# Side-chain replacements in a nanobody against a Xanthomonadaceae DUF5666 domain-containing protein

Target sequence: MALAVAGCATTAGAPLAAGAQAAVEGTVVSVDTQPWTYDGHAVVEIDTRGHGRMAVHLPARWNLCKAPPVEVEALAVGMPVRAVGTVGAEGEMMVCESETHRLVPVD

Starting nanobody: EVQLVESGGGLVQPGRSLTLSCAASGFTISDYINGWYRQAPGKQRELVAAIRDDLTLYADSVKGRFTISRDNAKNSIYLQMNSLRPEDTALYYCAAKTILFGRKYYWGQGTQVTVSS

Predicted structure:
């Protein structure tokens, strides 16, 4: 019987399509706020449930993002978070294009 | 082909005003973040002002003196520079930037602004 639980994912999300909005939950793996040249993106890596590791890009103020500012200093490795943004190439998400985009702690 | 062509620079005395213009071709400016950057000799290029839809941003050193605007019908971006100071002397560049993961800028050739007695 049984629903042998070997290898069952807890819940797989829908496949992520490049260019689409997605919401994912996961755990912070790293927070990199070192400035890049004139692009100015912070990058927060998270281990997601169902979509592997994702790099969440947080563009600097110069990009005039519609999303509310992300409080990056409140994020720490190991913290559970929820990210809503535009999916890019495999493993990338950008929090910028919509007022609904965010990267916030959960619980 | 994407082109951005700046004009309106010149030599002016402190306290005076200039209007810079940037004519865009090959793309629609309202689909991009538009901005003005400047570079003084020996310094890194810096953002002066940016505009996207209803949102604007200014460098602290120019806030209250400079105004960015755009005219979608003419596909053009403007920088009104009032109360000019010698430290505003620089080569001024118009730019258009995508907001996608490929962080690509299109740049004009620049127009020189010199503020001197």
């Amino acid at each position: 019987m049984a629903l042998a639980v070997a290898g069952c994912a807890t819940t797989a999300g829908a496949p992520l399509a490049a260019g689409a909005q997605a919401a994912v939950e996961g755990t912070v793996v790293s927070v990199d706020t070192q400035p890049w040249t004139y692009d100015g993106h912070a990058v927060v890596e998270i281990d997601t449930r169902g979509h592997g590791r994702m790099a969440v890009h947080l563009p600097a103020r110069w990009n005039l993002c519609k999303a509310p500012p992300v409080e990056v200093e409140a994020l720490a490795v190991g913290m559970p978070v929820r990210a809503v943004g535009t999916v890019g190439a495999e493993g990338e998400m950008m929090v910028c294009e919509s007022e609904t985009h965010r990267l916030v702690p959960v619980d | 082909e994407v082109q951005l062509v700046e004009s309106g620079g010149g030599l002016v005395q402190p306290g005076r005003s200039l209007t810079l213009s940037c004519a865009a071709s090959g793309f629609t400016i309202s689909d991009y973040i538009n901005g003005w950057y400047r570079q003084a000799p020996g310094k890194q290029r810096e953002l002066v002002a940016a505009i996207r839809d209803d949102l604007t941003l200014y460098a602290d050193s120019v806030k209250g003196r400079f105004t960015i605007s755009r005219d979608n019908a003419k596909n053009s971006i403007y920088l009104q520079m009032n109360s000019l100071r010698p430290e505003d002397t620089a080569l001024y560049y118009c730019a258009a930037k995508t907001i996608l993961f490929g962080r690509k800028y299109y740049w004009g050739q620049g127009t020189q602004v010199t503020v001197s007695s």

The site on this DUF5666 protein included a helical stretch (R61, W62, N63) running into a loop (L64, K66), a mostly strand surface around H57 and E92 to M94 with E97 beyond it, and a loop (Y38 to G40) leading to H41.

All structures and binding effects here were predicted by computation, and none was measured. Numbering is sequential along each chain, with no antibody scheme applied. Each step was compared with the working design, meaning the best variant up to that point.

## 1. R to Y at position 52

Predicted engagement of the target waned with this CDR2 replacement. Binder R52 had rested against target L64 and formed a salt bridge with E97. Tyrosine cannot supply that charge, which may explain the loss, but the variant could not be placed reliably enough to read its contacts. R52 stayed.

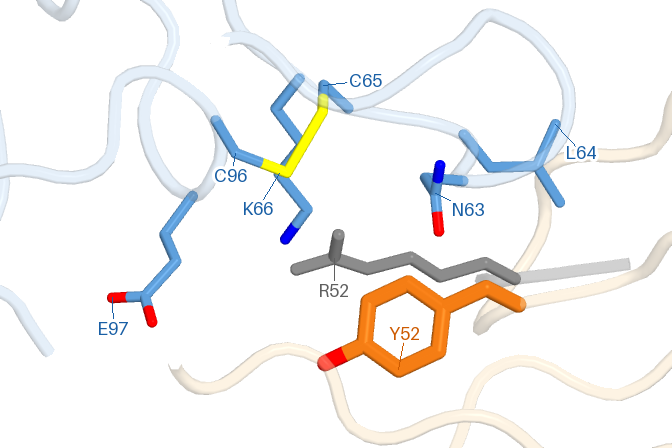
R to Y at position 52, with the old side chain gray, the new one orange, and target residues including L64 and E97 blue. Here and below, any dashes link polar atoms that lie close in one sampled model; a bond that most other predictions lack is treated as absent in the text.

## 2. T to W at position 56, I to K at position 99, Y to I at position 105

Relative to the working design, modelled binding was about the same. Position 56 still only grazed target L64, K99 made no lasting contact, and position 105 traded a faint touch on target D39 for packing against W62. Binder R52, L55 and L100 also gained contacts, but the combination brought no net benefit and was dropped.

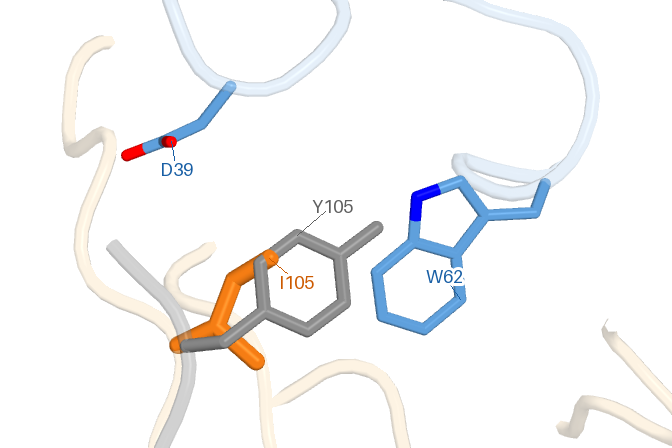
Y to I at position 105 near target D39 and W62, with the old binder laid onto the new pose.

## 3. R to Y at position 103

Introducing tyrosine here in CDR3 left predicted affinity essentially unchanged. The ring lay against target H41 and M94, but arginine's hydrogen bond to H41 disappeared, as did binder F101's contact with target V87. Gains and losses may have cancelled, and R103 remained.

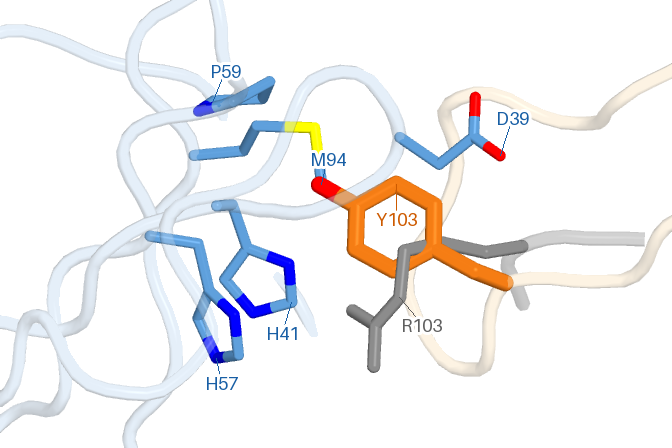
R to Y at position 103, with target H41 and M94.

## 4. A to P at position 50

The model indicated improved binding for this CDR2 replacement. Alanine had packed only against target L64, whereas proline reached W62 too, and binder L55 also settled onto L64. Proline's compact, nonpolar ring probably filled the space beside these hydrophobic residues better than a methyl group did. P50 entered the working design.

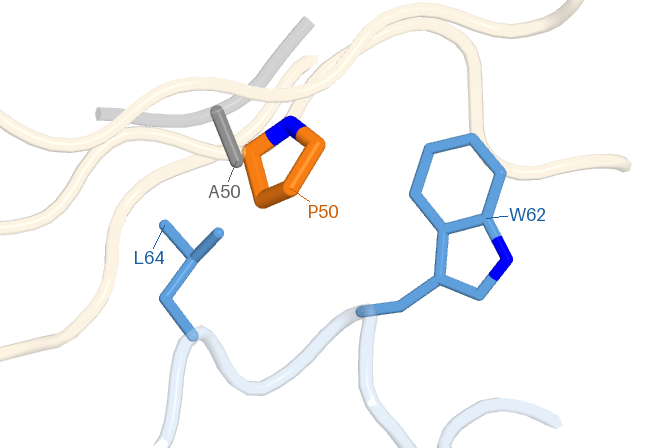
A to P at position 50, with target W62 and L64.

## 5. L to I at position 57

This replacement probably made no difference to binding, going by the prediction. Both isomers lay against target R61, W62 and L64, suggesting that the patch tolerated either branching pattern at this size. L57 was retained.

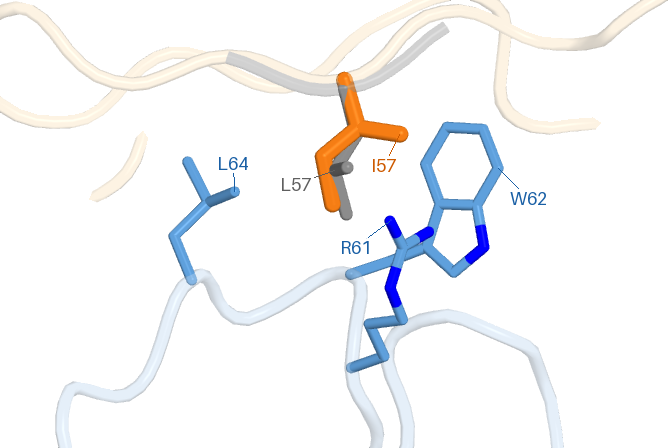
L to I at position 57, with target R61, W62 and L64.

## 6. L to P at position 100

Computed scoring placed this variant level with the working design. Leucine and proline each only brushed target M94, so this CDR3 side chain apparently had little to lose. The proline was not kept.

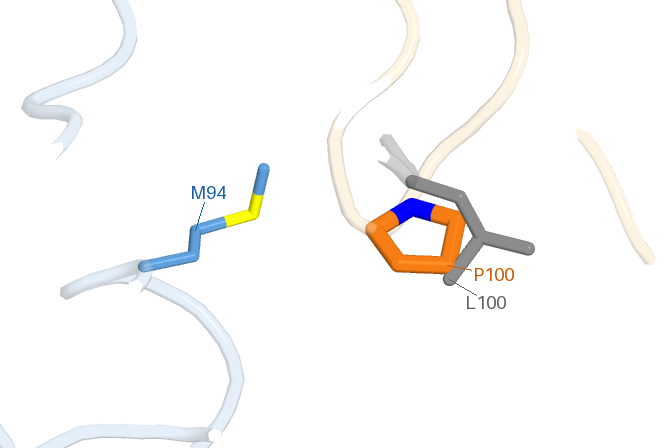
L to P at position 100, with target M94.

## 7. Y to R at position 105

Modelled engagement of the target held steady. Tyrosine had packed against target D39 and hydrogen-bonded to it, while arginine formed a salt bridge there. Exchanging one polar partner for another may have been an even trade, and added contacts from binder L47, R52 and R103 did not tip the balance. Y105 stayed.

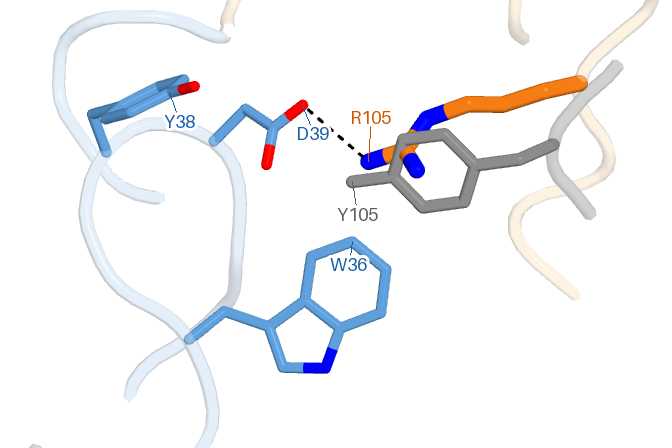
Y to R at position 105, with target W36, Y38 and D39.

## 8. R to Y at position 103, with P50 present

Against the working design, predicted binding again remained about the same. This time tyrosine preserved the packing on target H41, added a hydrogen bond to it and reached M94. The extra contacts did not translate into an advantage, so the replacement was left out.

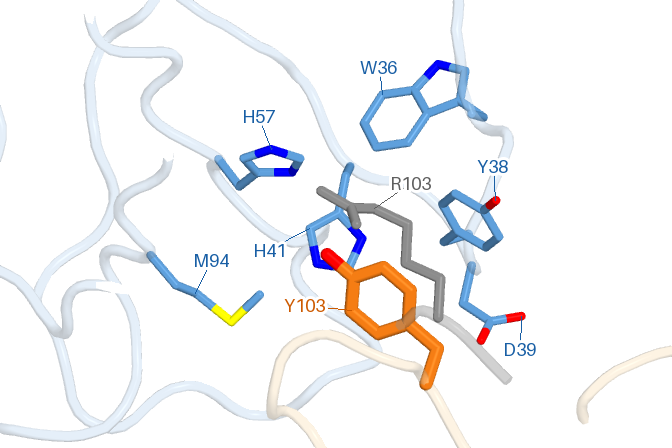
R to Y at position 103, with target D39, H41, H57 and M94.

## 9. L to R at position 55

Introducing arginine at this CDR2 position increased predicted affinity. Like leucine, it leaned on target L64, but it also hydrogen-bonded to that residue's backbone. Binder framework residue L47 gained packing against target Y38 as well.

Arginine pairs a hydrocarbon stem with a hydrogen-donating tip, which plausibly suited a loop offering both a greasy side chain and an accessible backbone. R55 was carried forward.

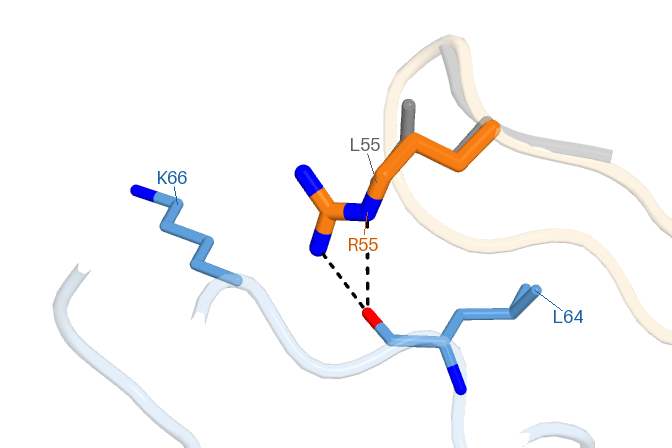
L to R at position 55, with target L64 and K66.

## 10. Y to G at position 105

The model returned essentially unaltered binding. Glycine gave up the hydrogen bond to target D39, and binder F101 lost contact with target V87, while binder I99 picked up target P59 and M94. The tyrosine's bond therefore looked dispensable, or at least easy to compensate for. The working design kept Y105.

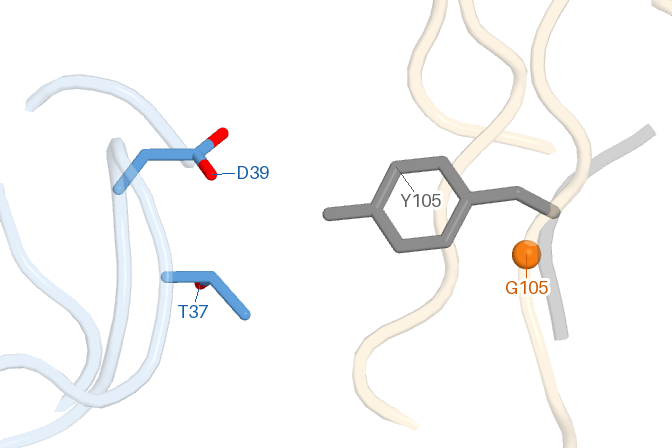
Y to G at position 105, with target T37 and D39.

## 11. L to I at position 57, with R55 present

As modelled, isoleucine probably made no difference here either. It covered target R61, W62 and L64 as leucine had, although binder R55 stopped packing against L64. L57 again remained.

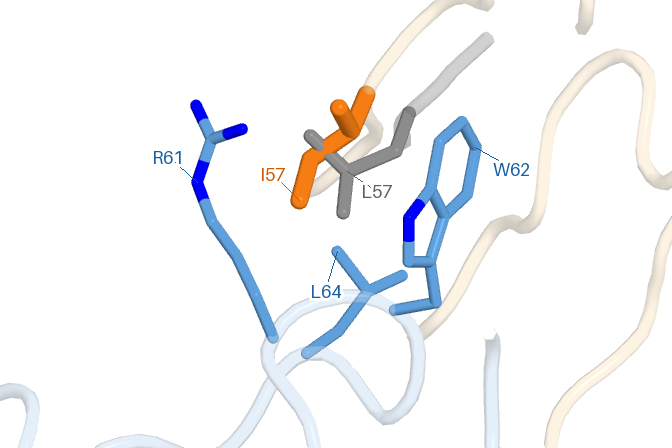
L to I at position 57, beside target R61, W62 and L64.

## 12. I to T at position 99, L to G at position 100, G to R at position 102

Computed scoring put this CDR3 variant above the working design. Binder I99 and L100 had both packed against target E97. Afterwards T99 only skimmed target M94, G100 skimmed H41 and M94, and position 102 still lacked a stable partner.

These contacts did not explain the gain. Removing greasy groups from beside an acidic residue, or changing the loop's flexibility or charge, might have helped, but no replacement was isolated. All three were carried forward.

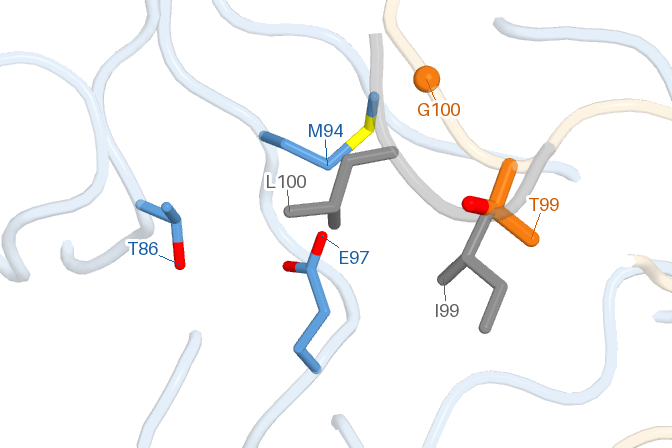
I to T at position 99 and L to G at position 100, with target T86, M94 and E97.

## 13. P to A at position 50, L to Y at position 57, K to N at position 97

Engagement of the target weakened in the prediction. A50 scarcely reached target W62 and L64, and Y57 kept W62 but lost R61 and L64. Binder K97 had held target D39 through packing, a salt bridge and a backbone hydrogen bond, while also bonding to N63. The shorter, neutral N97 merely grazed target W62.

New hydrogen bonds from binder R103 and Y105 did not make up the difference. Step 4 suggested that losing proline contributed, but the shares of the other replacements remained unknown. None was kept.

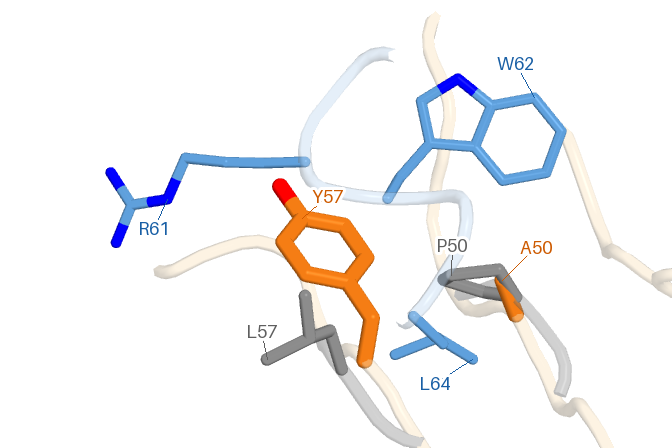
L to Y at position 57 and P to A at position 50, with target R61, W62 and L64.

## 14. F to W at position 101

Compared with the working design, computed binding deteriorated. Both rings sat against target H57, G88, E92, M93 and M94, so the contacts alone offered no explanation. The larger indole may have fitted this surface less comfortably than a phenyl ring. F101 stayed.

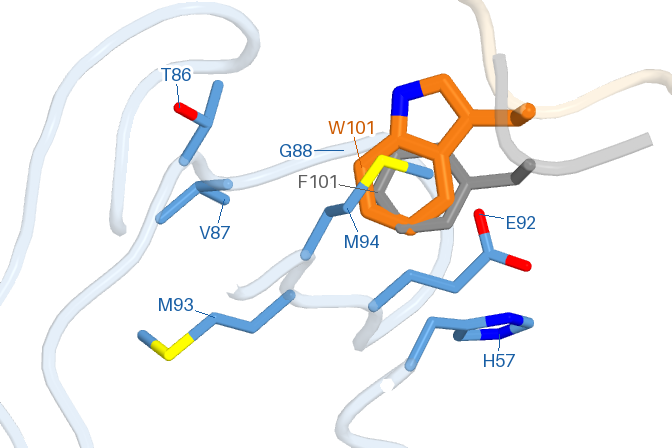
F to W at position 101, with target H57, G88 and E92 to M94.

## 15. R to I at position 103

Introducing isoleucine raised predicted affinity. It packed against target G40 and H41 just as arginine had, so no new partner accounted for the gain. Losing the charge was probably not the whole story, since tyrosine had not helped in earlier backgrounds. A compact, branched side chain may have fitted better, particularly with binder R102 now next door. I103 joined the working design.

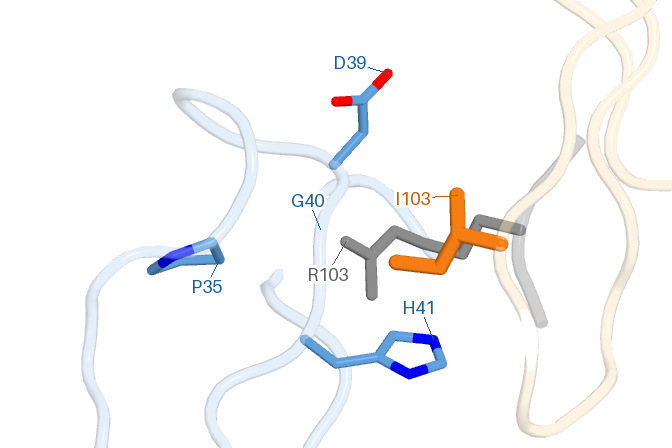
R to I at position 103, with target G40 and H41.

## 16. P to L at position 50, R to S at position 52, T to Y at position 56

The model showed severely impaired binding. L50 retained target W62 but lost L64. S52 still met L64 but lacked arginine's hydrogen bond to the target N63 backbone, and position 56 remained marginal.

The damage extended to the framework, where binder Y37 lost its hydrogen bond to target D39, and binder L47 lost its backbone hydrogen bond and packing with target Y38. This suggested a shift in how the nanobody sat, though no single replacement could be blamed. The set was dropped.

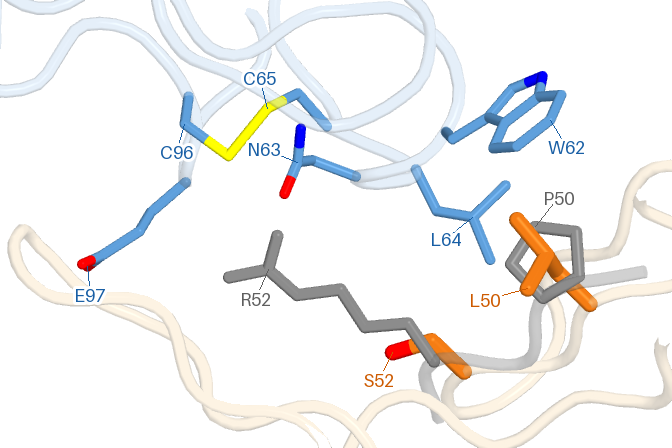
R to S at position 52 and P to L at position 50, with target W62, N63, L64 and E97.

## 17. A to L at position 59

This replacement probably had no effect on binding, according to the model. Leucine, like alanine, made only glancing contact with target W62, so the added bulk apparently found nothing to fill. A59 was retained.

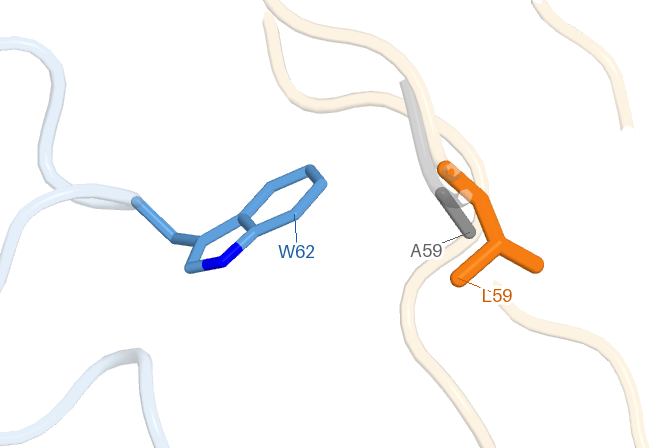
A to L at position 59, with target W62.

## The best design and what the target favored

The best design was the one from step 15: EVQLVESGGGLVQPGRSLTLSCAASGFTISDYINGWYRQAPGKQRELVAPIRDDRTLYADSVKGRFTISRDNAKNSIYLQMNSLRPEDTALYYCAAKTTGFRIKYYWGQGTQVTVSS

Its predicted binding was far better than that of the starting nanobody, and its interface was modelled with confidence. It differed from the start by P50, R55, T99, G100, R102 and I103.

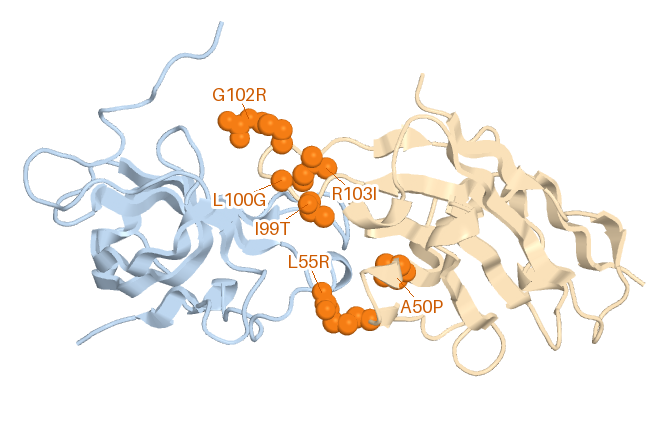
The final complex, with the target pale blue, the binder pale orange and the side chains that differ from the start as orange spheres.

Around target W62 and L64, the predictions favored compact nonpolar side chains: proline at binder position 50 and leucine or isoleucine at 57. Long hydrogen-bond donors complemented them, with binder R52 and R55 reaching the target backbone at N63 and L64, and binder K97 linking target D39 and N63. Binder I33 packed against N63, while framework Y37 and L47 held the target's Y38 and D39 loop, although these three positions were never varied.

In CDR3, the predictions favored phenylalanine at 101 against the target's strand surface and isoleucine at 103 against target G40 and H41. Binder T99, G100 and R102 were favored as a group, and R102 formed a salt bridge with target E92 in the final model. Positions 59 and 105 tolerated the replacements tried.

The changes to avoid, on these predictions, were tyrosine at 52, tryptophan at 101, and combinations that replaced P50 while shortening R52 or K97.